Shaping a nanobody against a MalT-like TPR protein

A phenylalanine near the end of the target's chain offers a broad aromatic surface, alongside a helical face where leucines lie among charged and polar side chains. The target is a MalT-like TPR region domain-containing protein from the Terrabacteria group, possibly a single domain of it, and the binder is a nanobody. All structures and binding outcomes here are computational estimates, and none has been measured.

Target sequence: MAHASRFHWGEVGTPLHFLRGEWQIARAYALAGMGESALYHARHCLSMCESENIGDFDLAFAHEAMARAYQVLGDETQKQVHLKEALAAAETIAKQENKDYLLSELQSIFDRQ

Starting nanobody: QVQLVESGGGLVQAGGSLRLSCAASGFTIDRRIIYWYRQAPGKEREWVAAIVVRIDFEEYADSVKGRFTISRDNAKNTVYLQMNSLKPEDTAVYYCYVIIKRPYWGQGTQVTVSA

Computed backbone of the complex, before any changes:
Amino acid sequence: MAHASRFHWGEVGTPLHFLRGEWQIARAYALAGMGESALYHARHCLSMCESENIGDFDLAFAHEAMARAYQVLGDETQKQVHLKEALAAAETIAKQENKDYLLSELQSIFDRQ
Amino acid sequence: QVQLVESGGGLVQAGGSLRLSCAASGFTIDRRIIYWYRQAPGKEREWVAAIVVRIDFEEYADSVKGRFTISRDNAKNTVYLQMNSLKPEDTAVYYCYVIIKRPYWGQGTQVTVSA
Repeated sequence: MAHASRFHWGEVGTPLHFLRGEWQIARAYALAGMGESALYHARHCLSMCESENIGDFDLAFAHEAMARAYQVLGDETQKQVHLKEALAAAETIAKQENKDYLLSELQSIFDRQ
Repeated sequence: QVQLVESGGGLVQAGGSLRLSCAASGFTIDRRIIYWYRQAPGKEREWVAAIVVRIDFEEYADSVKGRFTISRDNAKNTVYLQMNSLKPEDTAVYYCYVIIKRPYWGQGTQVTVSA
């Protein structure tokens, strides 16, 4: 079950709770093959990170969600842009277990062809 | 069984070069993101470089950009780290890492850069 880390970051303040909920929705749409819907919610995650000056863990996941959505849409250029940003943000994640979680989700983008 | 084996470490003078290898077994690297990390004495393990093998996409930590190059040879199931213009602060044990349901680390290879 992929929710253990979700519980962990979903327990923090209202803006982060909202952002992390949008991430879950984006992921669900992407897994269902609904690229436009996935992108809509992923963009909301990213926009919230930018407007609230949220970095590290949540920024890395916002970019991961964007990359996953663009993979569903077949936009290789935008996928790579967001993959780069996700990796850069992941570098700043202090706890390895949180970094492993992000990297596991990034890896899963390539597990599914 | 998933295994990563690093090699190519050693002692080198500042300004020198080394090429590290990460030989993978138990999986093919083609669909993987392969990472290099390093750990200096008394410090936390830090990310150095990553390659998304299938699309040949590379990214680097700021501290090594322009000096280090990650690459791969799918036929040998191996990833490389070319380290140029080495500095004493690059002294560390260098590790490969991949995540396949769980994280896997290599045993590490020591790089020592003398002033």

Numbering runs sequentially along each chain and follows no antibody scheme. Every mutation is in the nanobody, and each variant is built on and compared with the incumbent, the best design so far.

What does P103→S do in CDR3? Predicted affinity falls sharply, and the starting design stays. The proline rests against the target's D100, whereas the serine variant cannot be placed reliably on the target. Proline restricts the backbone, so its loss may loosen the loop as well as remove a contact.

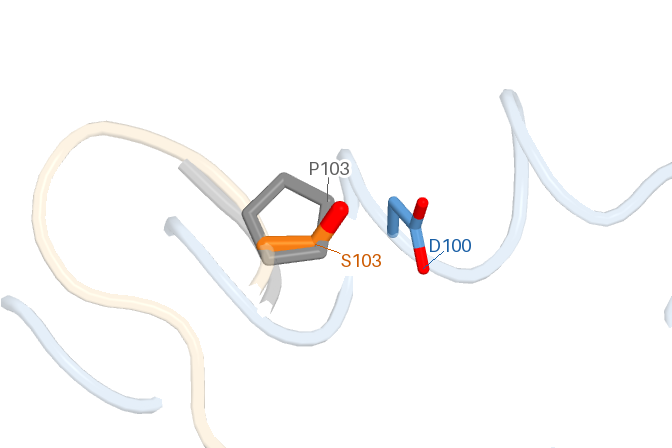
P103→S near the target's D100, with the old side chain in gray, the new one in orange and target residues in blue. Here and below, any dashes link polar atoms that lie close in one sampled model; some don't hold up in repeat predictions, and the text doesn't count them.

How does R31→Y/P103→G, spanning CDR1 and CDR3, fare? Predicted binding is much weaker. In the incumbent, R31 touches the target's Q113 and hydrogen-bonds through its backbone to Q107. The variant has no dependable pose. Flexible glycine could repeat the problem suspected for serine, though the tyrosine's share is unknown.

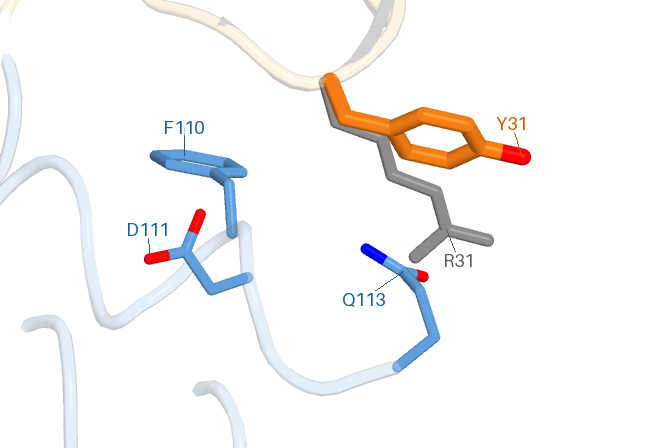
R31→Y, overlaid on the earlier pose, with the target's F110, D111 and Q113.

What about R32→Y/F57→L/I99→Y, a mutation in each CDR? It underperforms badly in silico, and its placement is uncertain. The mutations remove a salt bridge to the target's D111, shrink a ring lying across Q80, L83, K84 and L87, and enlarge a side chain nestled against D100, L103 and S104. Their effects cannot be separated.

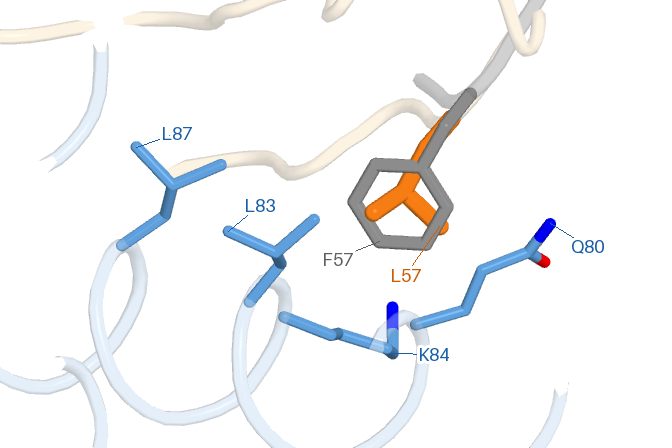
F57→L with the target's Q80, L83, K84 and L87.

What follows from Y97→S in CDR3? It is predicted to be severely damaging. The tyrosine hydrogen-bonds to the target's D100 and leans on both D100 and L103; without it, no convincing complex emerges. Serine keeps a hydroxyl but probably lacks the reach and surface to do either job.

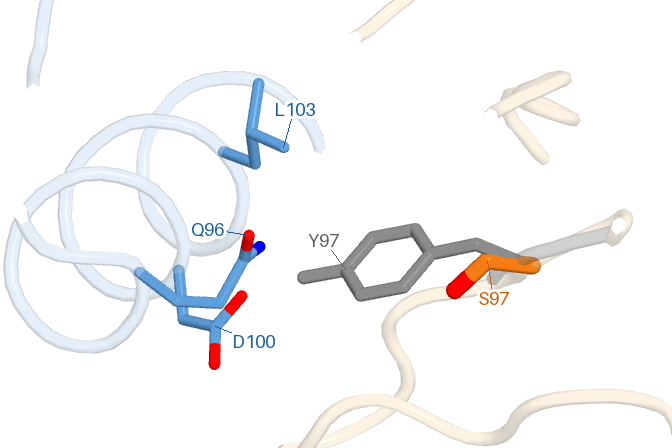
Y97→S, overlaid on the earlier pose, with the target's Q96, D100 and L103.

How does CDR2 respond to I55→S/E58→Q? Predicted affinity rises, and this variant becomes the incumbent. I55 lies against the target's Q80 and F110, while serine only brushes Q80. Position 58 makes no steady contact either way, though the mutation removes a negative charge. The contacts do not explain the gain, and neither mutation can claim it alone.

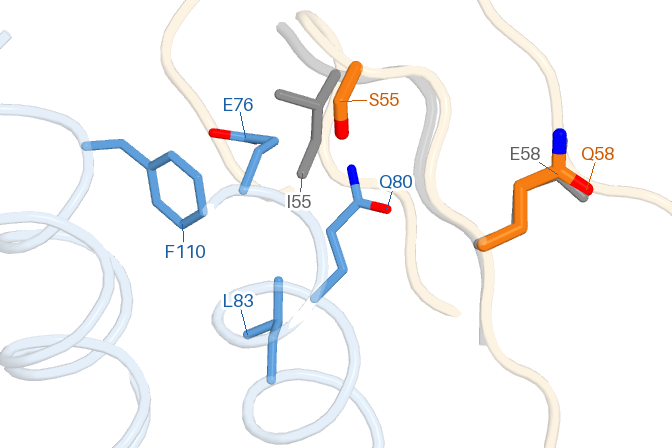
I55→S/E58→Q with the target's E76, Q80, L83 and F110.

What comes of F57→I/Y97→N, in CDR2 and CDR3? Predicted binding is weaker, so the incumbent holds. Position 57 trades the target's L83 for Q80 while keeping K84. Asparagine gives up the tyrosine's contacts with D100 and L103 and merely grazes Q107. The nanobody shifts, and new hydrogen bonds from its Y35 and Y37 apparently fail to compensate for losses that include R31's backbone bond to the target's Q107.

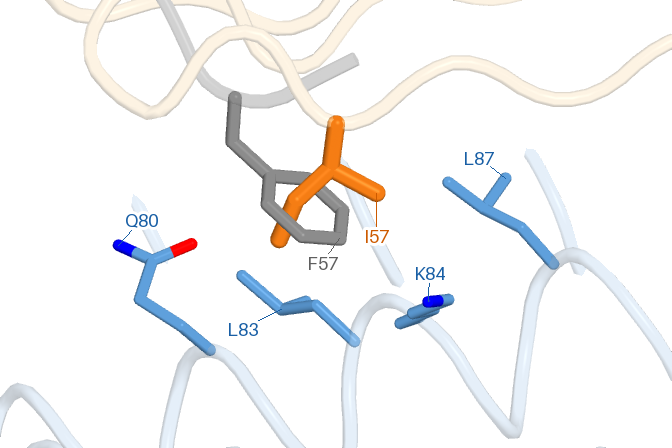
F57→I with the target's Q80, L83, K84 and L87.

What is the effect of R54→I in CDR2? It is predicted to boost binding and is carried forward. The arginine scarcely reaches the target's Q113, and isoleucine lightly meets F110, a suitable partner for a nonpolar side chain. The benefit may be partly indirect: the nanobody's R31 gains a hydrogen bond to F110's backbone and settles against the target's R112, despite their like charges.

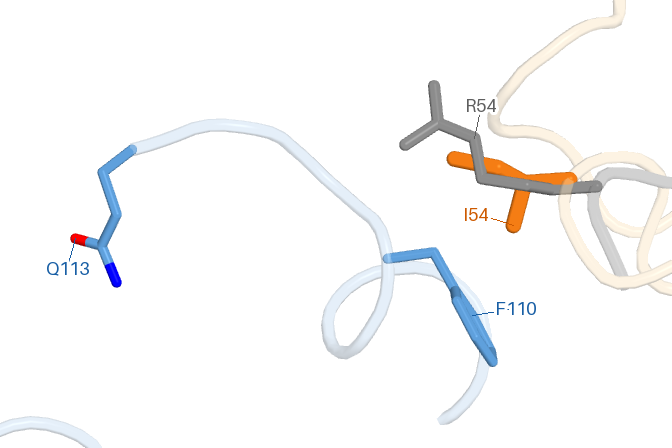
R54→I with the target's F110 and Q113.

Where does R31→F/Y35→W/E59→P lead in CDR1 and CDR2? Predicted affinity drops steeply, and no trustworthy pose remains. Phenylalanine cannot supply arginine's side-chain hydrogen bonds, and tryptophan may crowd the target's L87 and L103, where Y35 sits. Proline could distort the strand that holds E59 against the target's K84 and L87. Any of these might be responsible.

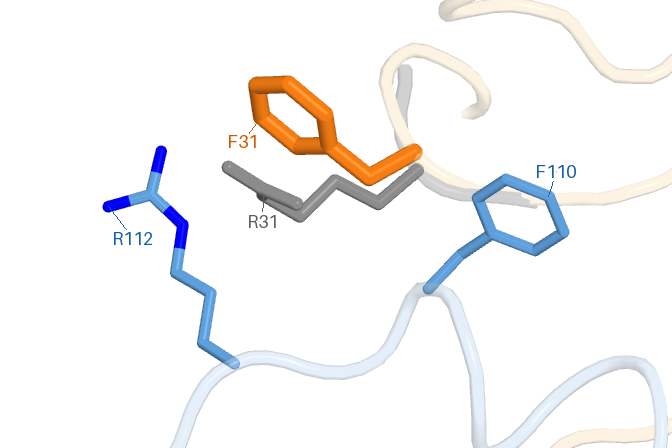
R31→F, overlaid on the earlier pose, with the target's F110 and R112.

And R31→L/Y35→F/Y97→R, in CDR1 and CDR3? The set is predicted to diminish binding greatly, leaving the docking unresolved. Y35 loses only a hydroxyl, but leucine removes R31's polar tip. Arginine at 97 might pair with the target's D100 in principle, yet it sacrifices the ring that covers L103. No single cause is isolated.

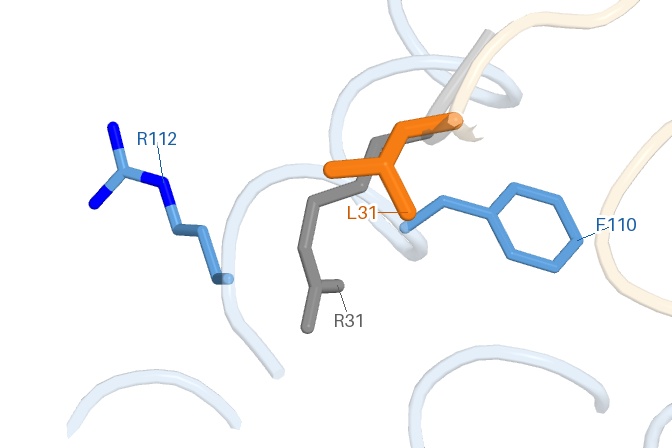
R31→L with the target's F110 and R112.

What happens with R32→L in CDR1? It outperforms the incumbent in silico and replaces it. Arginine forms a salt bridge with the target's D111 and lies along Q107, whereas leucine just skims Q107. The contacts offer no clear reason for the improvement, although exposed salt bridges often contribute little because water competes for both charges.

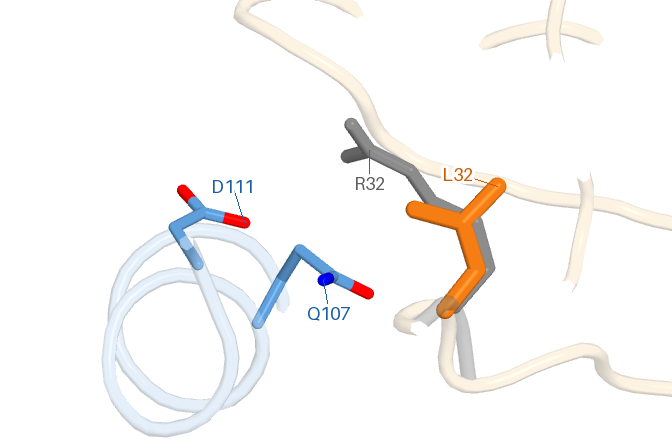
R32→L with the target's Q107 and D111.

How does L32→R/Y35→V/F57→L do, across CDR1 and CDR2? Predicted binding is stronger, and all three mutations are kept. The salt bridge to the target's D111 returns. V35 retains only a faint touch on the target's L103, and L57 keeps L83 and K84 but releases Q80. In the nanobody's framework, Y37 gains a hydrogen bond to the target's Q96 and W47 reaches A90. Smaller side chains may let the framework settle closer, but the credit belongs to the combination.

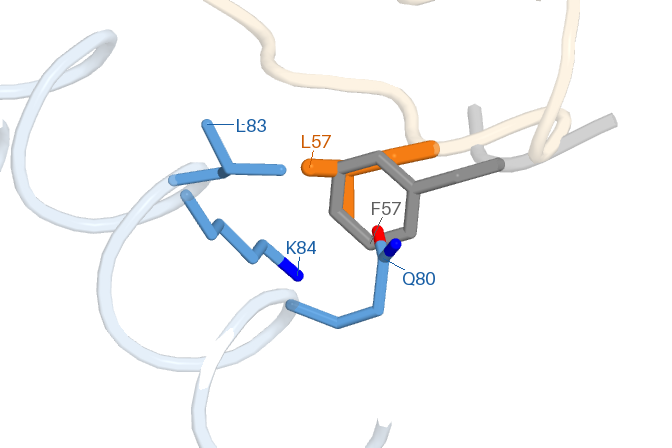
F57→L with the target's Q80, L83 and K84.

What does S55→L bring to CDR2? It is predicted to be tolerated, with no clear gain, so serine stays. In the current incumbent, S55 hydrogen-bonds to the target's Q80. Leucine instead lies against Q80 and F110, while the nanobody's I33 loses touch with F110. The exchanges seem to cancel.

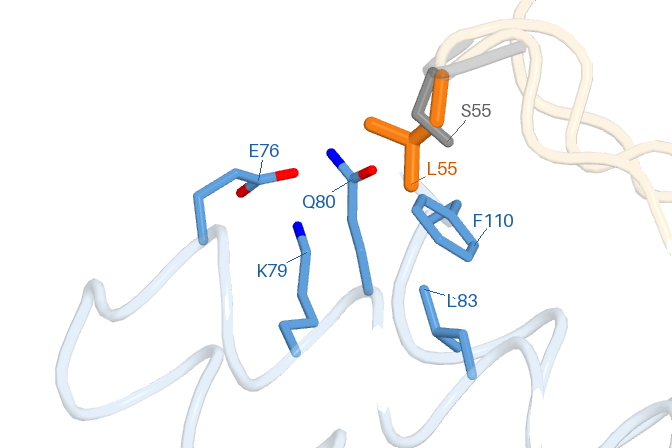
S55→L with the target's E76, K79, Q80, L83 and F110.

How does CDR3 take I99→V/I100→V/K101→G? Predicted affinity is about level, and the variant is set aside. V99 keeps the target's L103 and S104 and swaps D100 for Q107. The nanobody's positions 100 and 101 make no steady contact before or after. R31 loses its bond to the target's F110 backbone, perhaps offset by small gains elsewhere, such as Y97 resting against the target's D100.

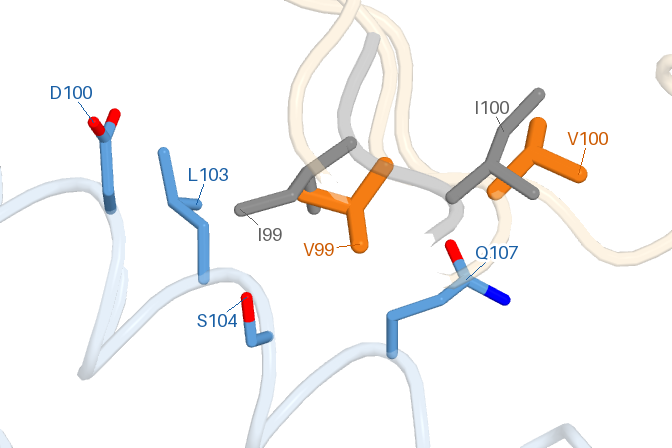
I99→V/I100→V with the target's D100, L103, S104 and Q107.

What results from L57→W in CDR2? Predicted binding is far weaker. Leucine touches the target's L83 and K84, but tryptophan keeps only K84, and the nanobody's S55 loses its hydrogen bond to Q80. Since both phenylalanine and leucine have served here, the larger double ring probably exceeds the available room.

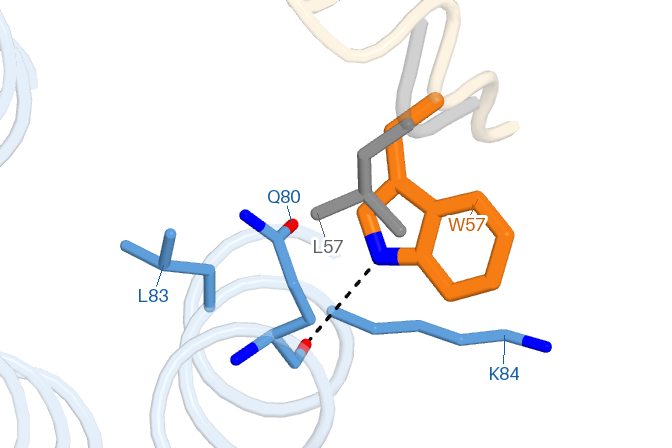
L57→W with the target's Q80, L83 and K84.

What about S55→T in the same loop? Predicted binding is essentially unchanged, and the incumbent remains. Threonine preserves the hydrogen bond to the target's Q80 and adds some packing there, while the nanobody's I33 trades contact with F110 for Q107. Together with the leucine result, this suggests a fairly permissive position.

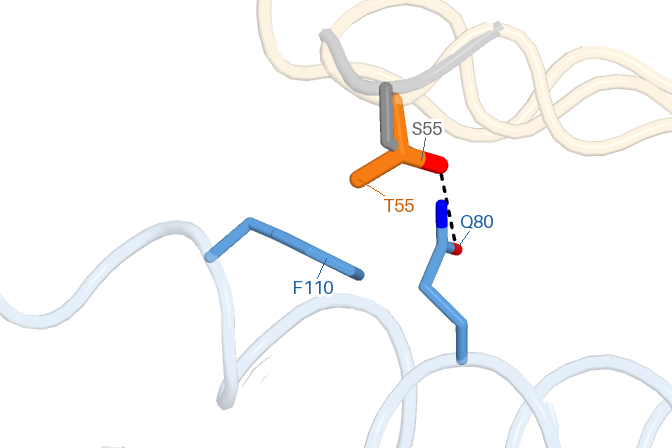
S55→T with the target's Q80 and F110.

How does V35→G/I99→M/P103→R perform in CDR1 and CDR3? It is predicted to be highly damaging, and the nanobody finds no well-defined position. Glycine removes the side chain near the target's L103, and flexible methionine replaces the branched one against D100, L103 and S104. Arginine could complement the target's D100, but it costs the proline, a plausible contributor given the serine result.

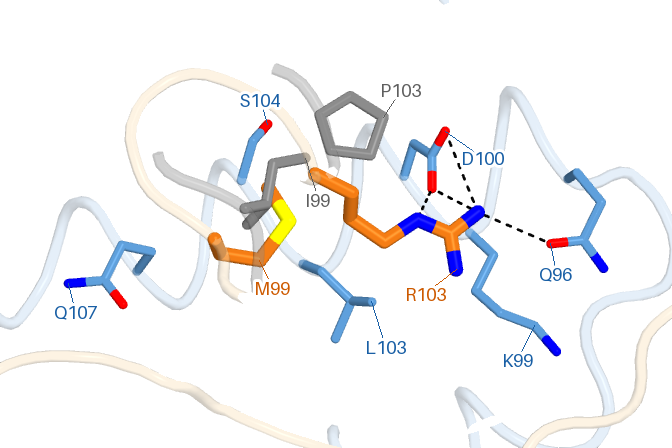
I99→M/P103→R with the target's Q96, K99, D100, L103, S104 and Q107.

What does R31→Q/P103→N change in those loops? Predicted affinity falls a long way. Q31 keeps the backbone bond to the target's Q107 but loses the bond to F110's backbone, and the nanobody's A50 parts from L87. N103 gains a hydrogen bond to the target's D100, and the nanobody's E59 forms a salt bridge with K84. New polar contacts evidently do not guarantee a better prediction.

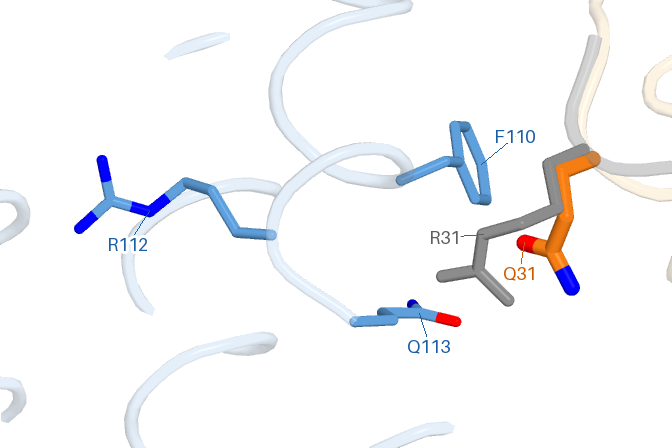
R31→Q with the target's F110, R112 and Q113.

Where does R32→Q/I54→W, in CDR1 and CDR2, stand? It underperforms heavily in silico. Glutamine forfeits the salt bridge to the target's D111 and hardly reaches Q107. Tryptophan meets F110, as I54 does, but the nanobody's I33 and V52 both lose that ring, and A50 loses L87. Because leucine at 32 managed without the salt bridge, crowding by tryptophan is the likelier, though unproven, cause.

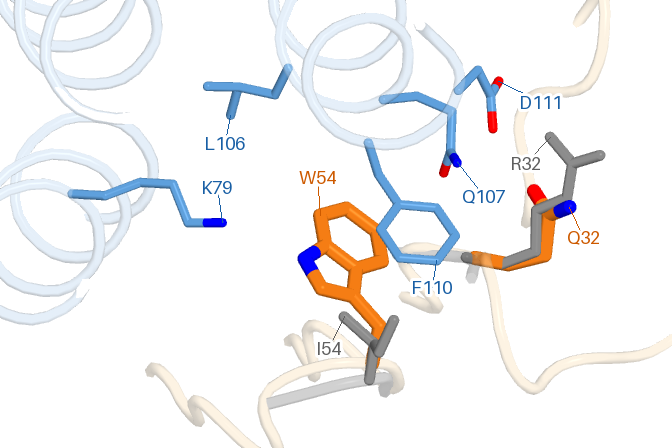
R32→Q/I54→W with the target's K79, L106, Q107, F110 and D111.

What emerges from I33→R/S55→V/I99→N, across the three CDRs? Predicted binding is very much weaker, with no credible arrangement of the complex. Arginine brings charge to where I33 meets the target's L106 and F110, and asparagine puts a polar group beside L103. Valine cannot hydrogen-bond to the target's Q80, but neither can the tolerated leucine, so suspicion falls mainly on the lost isoleucines.

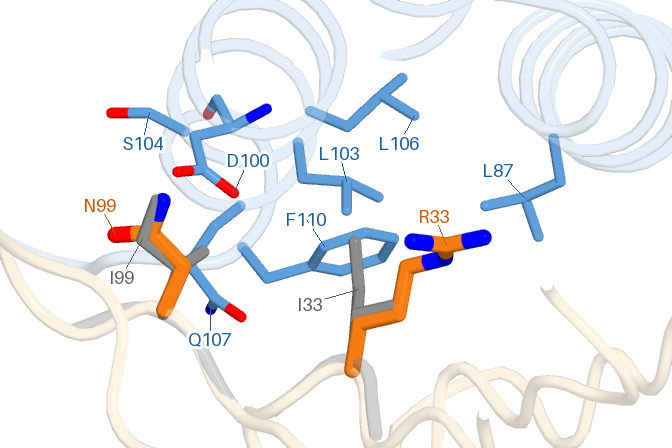
I33→R/I99→N, overlaid on the earlier pose, with the target's L87, D100, L103, S104, L106, Q107 and F110.

The best design overall carries Y35→V/R54→I/I55→S/F57→L/E58→Q, with R32 restored. Its predicted binding is far stronger than that of the starting design, and its interface is modelled with confidence.

Final nanobody: QVQLVESGGGLVQAGGSLRLSCAASGFTIDRRIIVWYRQAPGKEREWVAAIVVISDLQEYADSVKGRFTISRDNAKNTVYLQMNSLKPEDTAVYYCYVIIKRPYWGQGTQVTVSA

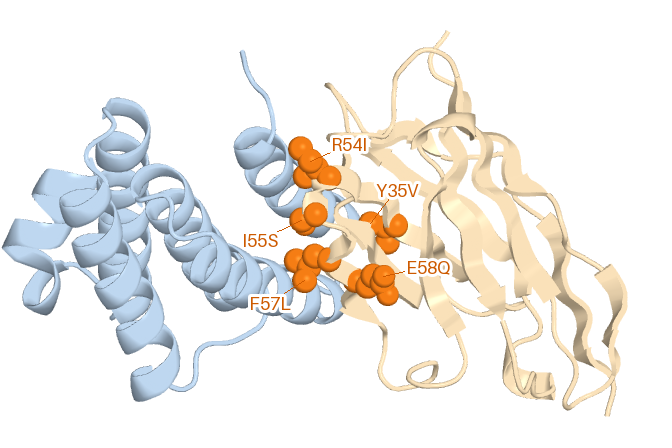
The final complex, with the target in pale blue, the nanobody in pale orange and the side chains that differ from the start as orange spheres.

For this target, the predictions favor aliphatic side chains around F110, supplied by the nanobody's I33, V52 and I54. The backbones of R31 and I33 bond to the target's Q107, and R31 also bonds to F110's backbone. At the target's D100 and L103, they favor tyrosine at nanobody position 97, a branched nonpolar residue at 99 and proline at 103. The framework contributes too, with Y37 bonding to the target's Q96 and W47 covering L87, A90 and L103, in a design with compact V35 and with L57 against the target's L83 and K84.

There is latitude at nanobody position 55, which accepts serine, threonine or leucine, and at 32, whose salt bridge appears optional. The predictions argue against tryptophan at 57 and against replacing Y97 or P103. With less certainty, since these mutations only come in combinations, they also discourage replacing R31, adding bulk at 54, and putting charged or polar side chains at 33 and 99.